# Design review: a minibinder against a peptidase M24 domain-containing protein

The target was a peptidase M24 domain-containing protein from leotiomyceta, or possibly one domain of it.

Target sequence: MVVEPRVNATSGEVGGKMSFLAPAFEVGRVRMLGIPVVDEGESLDIIGWEEHWDPYATLRDGLFAGKKGVKVMVDEELRDYIVRGLTSAGFKTVGLGGEVEAVRQIKTQPEIELLRAVNTGTITAIRAMRPCLTVGMTENQIMQILDNTLLSIGFEPFFDIVLIDENAALPHGGFVTGNNEIKEDSMILIDVGAHYLGYSSDVCRSIFIDPPKRSVWHKLAAILPPSTTTSQKHLKNEAEQDLLNQKLKIWNLVLSAQAAARAHFRPNNTAASVDIAARQVITAAGYGPYFTHRVGHGIGIKAHESPYLNKGNHGTRLRPGMVFTNEPGVYLTGRFGVRHEDVYLVKGSGEAENLCGREARDPWEPLPSIR

Starting binder: SRDELRRRIVLEAVVGEDLAFHRHVRRLLRGEDPEAARSLRRKIDGSDSDAPLFDVDDPVFVFDVSDLLARPRRAL

Structure prediction before any mutation:
Amino acid sequence: MVVEPRVNATSGEVGGKMSFLAPAFEVGRVRMLGIPVVDEGESLDIIGWEEHWDPYATLRDGLFAGKKGVKVMVDEELRDYIVRGLTSAGFKTVGLGGEVEAVRQIKTQPEIELLRAVNTGTITAIRAMRPCLTVGMTENQIMQILDNTLLSIGFEPFFDIVLIDENAALPHGGFVTGNNEIKEDSMILIDVGAHYLGYSSDVCRSIFIDPPKRSVWHKLAAILPPSTTTSQKHLKNEAEQDLLNQKLKIWNLVLSAQAAARAHFRPNNTAASVDIAARQVITAAGYGPYFTHRVGHGIGIKAHESPYLNKGNHGTRLRPGMVFTNEPGVYLTGRFGVRHEDVYLVKGSGEAENLCGREARDPWEPLPSIR
Amino acid sequence: SRDELRRRIVLEAVVGEDLAFHRHVRRLLRGEDPEAARSLRRKIDGSDSDAPLFDVDDPVFVFDVSDLLARPRRAL
């Protein structure tokens, strides 16, 4: 896609003429996309190239009348072979270096409304799914239910991770995941992203299922002599109780770290200060080495946008209208992991708005409502 | 109106996330971020101005939209 600046002769406003460079056999499909034109009454210019042509020379000849030395601003995500092709055809390529991203970082009010809707709605989908979670369900079964729930409310899931117990000891899981089953005291990490009208959610909750009601079999087992199989399965041993206690301790620690980071979502604070705030809480509790990633990132039309909230980013200052994930985590090798992730809008004054509604309270508390 | 702006944003996003790039380029060219506009002008003509870029030699912006014609993508 090529954009040429245009000035509206009446309003003086800056627009852009759009041209689409495509293989000749794809031109019909390009027309079917219904790409919105920038200026009223303009059509998309489609430049077709035959497979034995140089596409970049075709662009030069078709749009610029064969003129060499045309300056072309190239996006940093443009594939290198396209940049080389443009250069070989005689264009002067000039690299963009965050200028477009700086504009993208400040959300317009309609974009904020879309981001609030998709992030609040994704939490609602997790809440709607939660009563279906029972002992013996696998990570894969939970992901399938979550995908179906998101689809049923008109969202397009593009990312989901469900990690039970030791599989959550890696932030995105190992290469062999999907088969761990829910147990009574399982910590379940659910990290999910969906699109709503093209805008992204990115939310994570670490939860327990609802406690099972005490059955007559549990009461009966409590009065019987221990056996190697039945009595030991009905009662927690000291190691299982210690693991449960550690899960609760880490769960609350990560929540405290998220709260510390939240306080730093204010204008003129550095991106680094957000990460440092969360990291200091975790480090003071002795778990610093187990928080292995940045605290968050920008989000909008892309799930991951600049700025990135890492402890080294002292050069970026937060501004009103920026939107970020806040996702501290602690991952204990071979045991479990906890991550809490919400999406925050930086405001001109006062506290940042949680676009998910509110943070979690504890592993059994109902997820926040969309209201 | 807000509904018209929302509809435009949605149409661009539904066609493809990379299509929103041209909207961001237009906002940059309008000078909505003065520091970014100055950075871009330094790259184009060496000036330190934040005036609209249509006063310089016609800059052309190129971005990859090949994903608009690709098979449905899967997240991971």

All structures and binding outcomes here were predicted by computer, and none was measured.

## p.Pro72Phe

The starting binder served as the first template. Its Pro72, in the third helix, made no consistent contact with the target and was replaced with phenylalanine. Predicted affinity increased, and this candidate became the template.

Phe72 lay against target Leu33. An aromatic ring can cover a hydrophobic side chain beyond the reach of proline, and removing proline may also have steadied the helix. Elsewhere, binder Leu11 reached the same leucine, binder Ile9 moved from target Tyr199 to Gly154, and the first helix lost contact with target Pro110 and Leu114, so the benefit may not have been purely local.

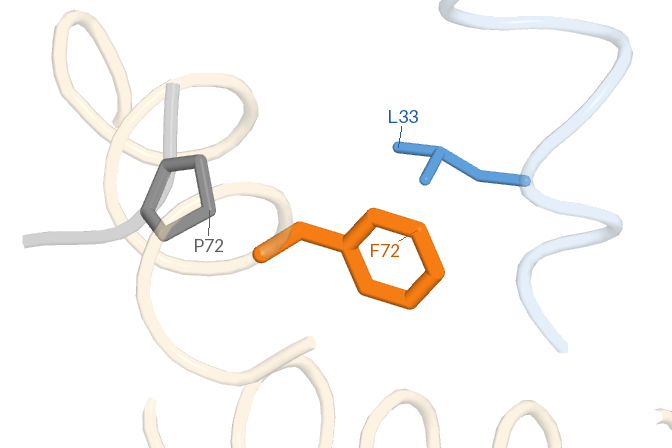
The p.Pro72Phe site beside target Leu33, with the earlier binder overlaid on the new pose, the old side chain in gray, the new one in orange and the target residue in blue. Each close-up shows one of several predicted models, with close polar atoms joined by dashes; the description keeps to bonds found in a majority of the models.

## p.Asp18Ile

Binder Asp18, in the first helix, had no stable partner on the target and was changed to isoleucine. The candidate was expected to be a much stronger binder, and the mutation was carried forward.

Ile18 nestled against target Met18 and Ile35. Nearby, binder Val15 shifted from target Ile35 to Leu33, and binder His22 exchanged a hydrogen bond with target Glu42 for one with the backbone of Gly16. The likely explanation was a better chemical match: a carboxylate is costly to strip of water beside nonpolar residues, whereas isoleucine benefits from being buried among them.

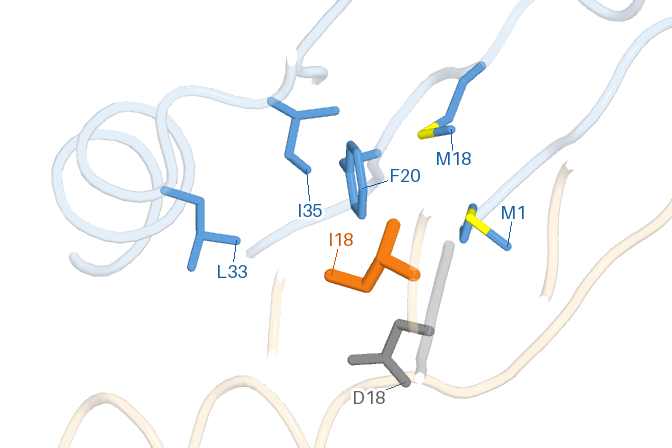
The p.Asp18Ile site with target Met1, Met18, Phe20, Leu33 and Ile35.

## p.Arg26Val

Further along the first helix, binder Arg26 rested on target Gly15 and was mutated to valine. Predicted affinity was essentially unchanged, so the template was kept.

Val26 still met target Gly15, suggesting that this contact needed neither the length nor the charge of arginine. Binder Leu29 lost touch with target Val14, while binder Pro59 picked up target Met73.

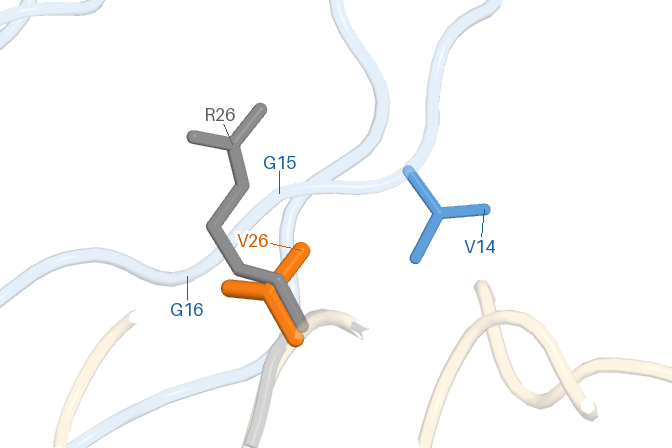
The p.Arg26Val site alongside target Val14, Gly15 and Gly16.

## p.Arg26Val and p.Phe54Gly

This candidate paired the same valine substitution with glycine in place of the binder's loop residue Phe54. In the template, Arg26 touched target Gly15, and Phe54 leaned on target Val7 and Val14. Together the mutations were expected to enhance affinity, and both entered the template.

Val26 retained the Gly15 contact, while Gly54 only grazed target Pro5, Arg6 and Val7. Neighbouring binder Leu53 now reached target Pro5, binder Pro59 met target Lys71, and binder Ala13 formed a backbone hydrogen bond with target Gly198. Because p.Arg26Val alone had been neutral, the difference pointed to p.Phe54Gly, although glycine was never tested without the valine. A more flexible loop may have settled in a way that outweighed the lost aromatic contacts.

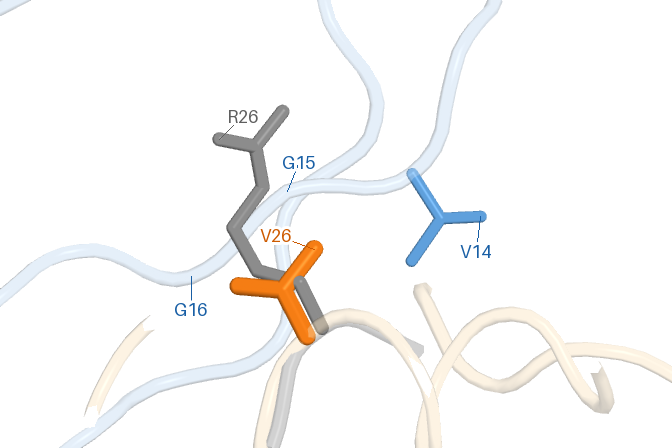
The p.Arg26Val site in the double mutant, with target Val14, Gly15 and Gly16.

## p.Val62Tyr

Val62, on the binder's strand, was replaced with tyrosine. Its side chain had contacted target Val72 and Leu78, and its backbone had hydrogen-bonded to those of target Met73 and Asp75. The candidate was expected to bind about as well as the template and was not adopted.

Tyr62 preserved the backbone bonds and the Leu78 contact, and traded Val72 for target Val2, Leu59, Ile82 and Leu86. Its wider reach brought no evident benefit, perhaps because the strand pairing common to both residues mattered more than side-chain size.

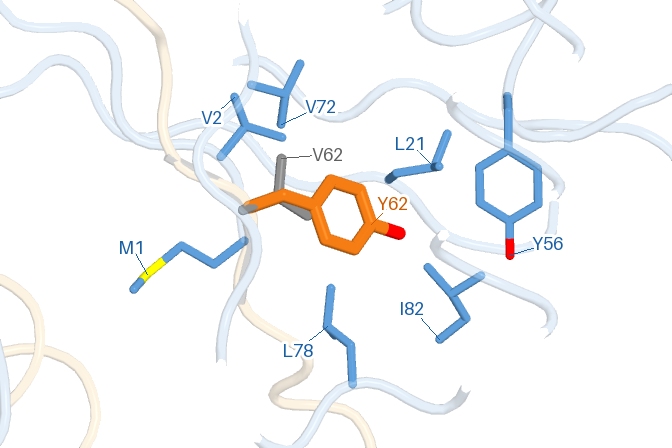
The p.Val62Tyr site among target Met1, Val2, Leu21, Tyr56, Val72, Leu78 and Ile82.

## p.Asp33Asn

Binder Asp33, in the loop after the first helix, formed a salt bridge with target Arg319 and was changed to its uncharged counterpart, asparagine. Predicted affinity held steady, and the template stayed as it was.

Asn33 only brushed target Ala102, Val103 and Arg319, while distant binder Leu76 gained a contact with target Arg29. The salt bridge apparently contributed little on balance, as is common for ion pairs that compete with water.

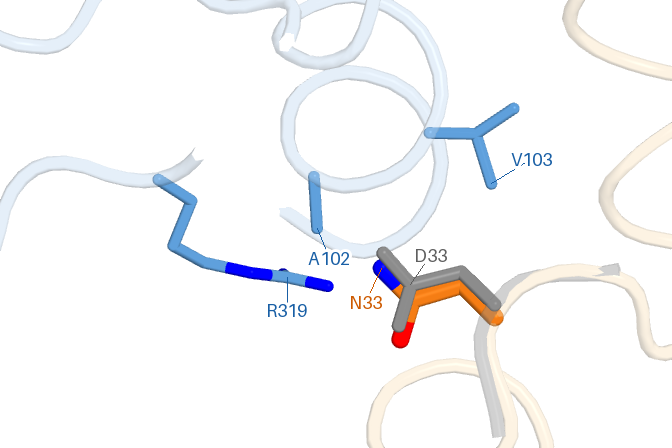
The p.Asp33Asn site near target Ala102, Val103 and Arg319.

## p.Leu11Ile

In the first helix, binder Leu11 sat against target Leu33 and was swapped for isoleucine. The mutation was expected to have little effect on affinity and was not retained.

Ile11 made only glancing contact with Leu33, and binder Leu69 lost that partner. Binder Val14 met it instead, and binder Arg2 gained a hydrogen bond to target Asn148. Several binder residues surrounded Leu33, so one could plausibly stand in for another.

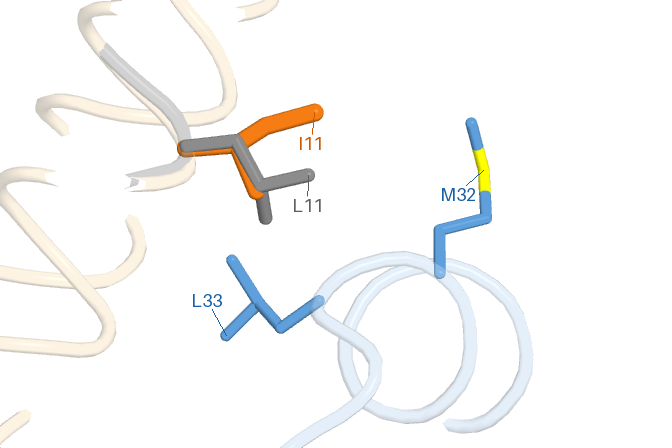
The p.Leu11Ile site next to target Leu33.

## p.Arg73His

Binder Arg73, in the third helix, made a salt bridge with target Glu26 and lay along target Arg29. With histidine in its place, predicted affinity remained about the same, and the template kept arginine.

His73 gave up the salt bridge but stayed against Arg29 and formed a hydrogen bond to it. One polar interaction may have compensated for the other.

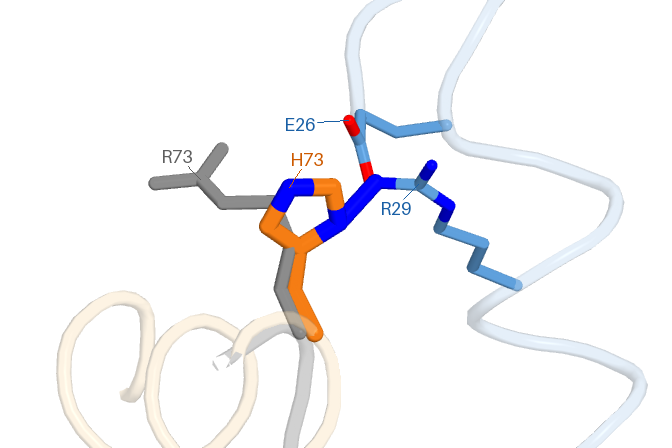
The p.Arg73His site with target Glu26 and Arg29.

## p.Asp33Val

Binder Asp33, still paired with target Arg319 in the template, was here replaced with valine. The candidate was expected to be neither a stronger nor a weaker binder and was set aside.

Val33 made a nonpolar contact with target Val103, and binder Glu35 took over the salt bridge to Arg319. Since asparagine had also been tolerated without that substitute bridge, the simplest reading was that position 33 did not need a negative charge.

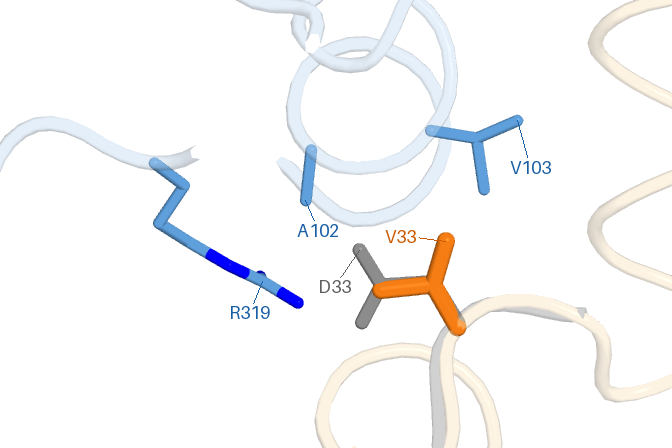
The p.Asp33Val site with target Ala102, Val103 and Arg319.

## p.Lys43Asn

Lys43, in the binder's second helix, was mutated to asparagine. The lysine had lain against target Met73, hydrogen-bonded to the backbone of target Gly95 and formed a salt bridge with target Glu99. Predicted affinity decreased sharply, and the template kept lysine.

Asn43 held only the bond to Gly95, and the binder shifted on the target. Binder Ile9 lost target Leu151, Gly154 and Phe155, and new interactions, including a salt bridge from binder Glu17 to target Arg104, did not make up the difference. Lysine probably anchored the pose by combining a long nonpolar stem with a charged tip, both of which asparagine lacks.

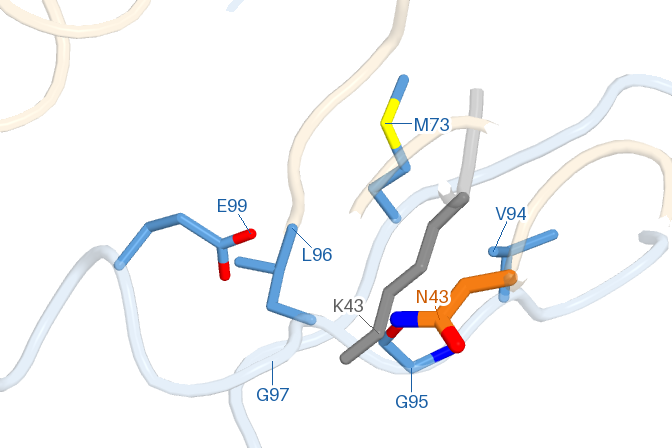
The p.Lys43Asn site with target Met73, Val94, Gly95, Leu96, Gly97 and Glu99.

## p.Leu69Trp

Binder Leu69, in the third helix, touched target Val30 and Leu33 and was enlarged to tryptophan. No appreciable change in affinity was predicted, and the mutation was not carried forward.

Trp69 kept both partners, extended to target Glu26 and Arg29, and hydrogen-bonded to Glu26. However, binder Phe72 lost its contact with Arg29, and binder Arg27 and Lys43 lost target Thr108 and Met73, respectively. The larger ring seemed to redistribute contacts without a net gain.

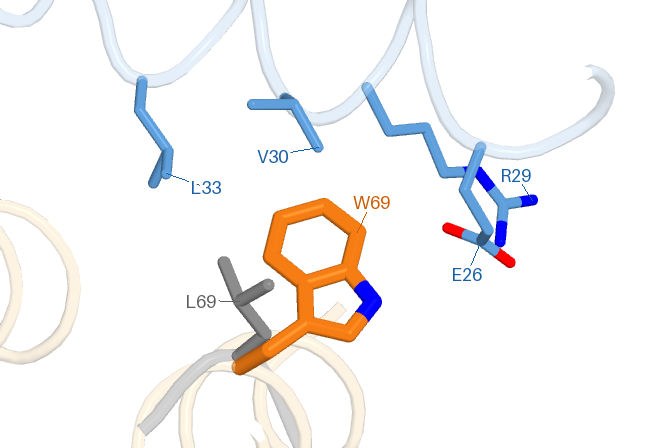
The p.Leu69Trp site facing target Glu26, Arg29, Val30 and Leu33.

## p.Glu17Met

Binder Glu17, in the first helix, contacted target Ile301 and was changed to methionine. The candidate's predicted affinity was similar to that of the template, which remained in place.

Met17 lay against target His195 and Gly198, and binder Ala20 took up the contact with Ile301. The backbone bond between binder Ala13 and target Gly198 disappeared, as did the contact between binder Phe21 and target Met1. These gains and losses may have cancelled out.

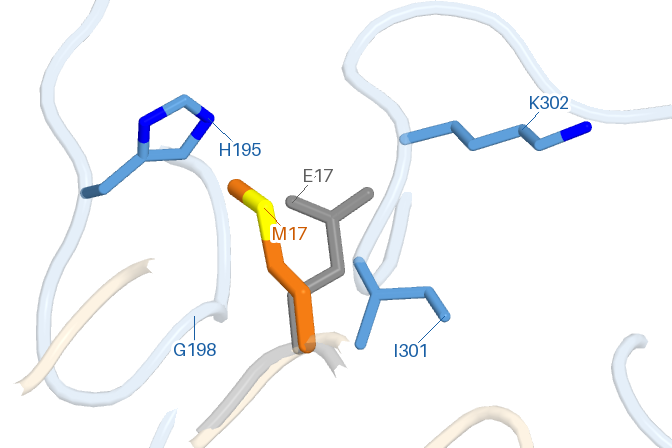
The p.Glu17Met site with target His195, Gly198, Ile301 and Lys302.

## p.Leu5Phe and p.Arg6Tyr

Near the start of the first helix, binder Leu5 became phenylalanine and Arg6 became tyrosine. Leu5 had only skimmed target Leu151, whereas Arg6 had rested on it. The pair was expected to leave affinity largely unaltered, and neither mutation was kept.

Phe5 remained at the fringe of target Leu151 and Ser152, and Tyr6 reproduced the contact with Leu151. The rings probably found little additional surface to bury.

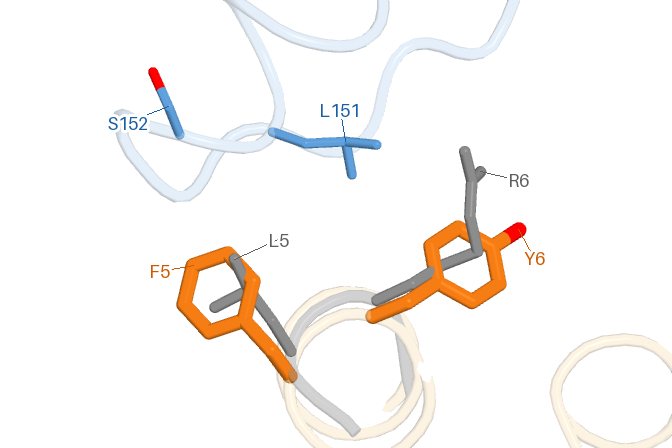
The p.Leu5Phe and p.Arg6Tyr sites beside target Leu151 and Ser152.

## The final design

The best candidate carried p.Asp18Ile, p.Arg26Val, p.Phe54Gly and p.Pro72Phe. It was expected to be a much stronger binder than the starting design, and its interface was modelled with confidence.

Final binder: SRDELRRRIVLEAVVGEILAFHRHVVRLLRGEDPEAARSLRRKIDGSDSDAPLGDVDDPVFVFDVSDLLARFRRAL

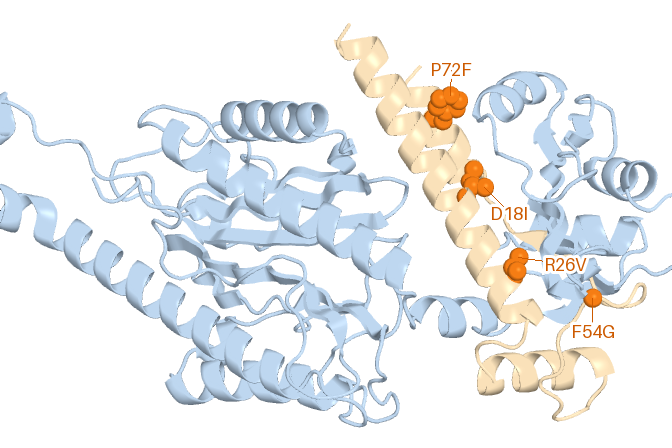
The whole final complex, with the target in pale blue, the binder in pale orange and the side chains that differ from the start as orange spheres.

## What the predictions favored

The predictions favored hydrophobic side chains facing target Met18, Leu33 and Ile35: isoleucine at binder position 18 above all, and phenylalanine at 72. They also favored keeping the long, positively charged Lys43, which linked target Met73, Gly95 and Glu99. Glycine was preferred to phenylalanine at binder position 54, at least alongside Val26.

In the final model, binder residues 60 to 63 paired through their backbone with target Met1, Val3, Lys71, Met73 and Asp75. Binder His24 and Arg27 made polar contacts with target Glu111, and binder Leu28 covered target Val100 and Val103. Of these binder positions only 62 was varied, so their importance was inferred from the structure.

Binder positions 5, 6, 11, 17, 26, 33, 62, 69 and 73 tolerated the substitutions tried. Extra aromatic bulk at 5, 6, 62 or 69 brought no predicted gain, and the salt bridges from 33 and 73 each appeared dispensable. The choices to avoid, according to the predictions, were aspartate at 18, proline at 72 and a short, neutral residue such as asparagine at 43.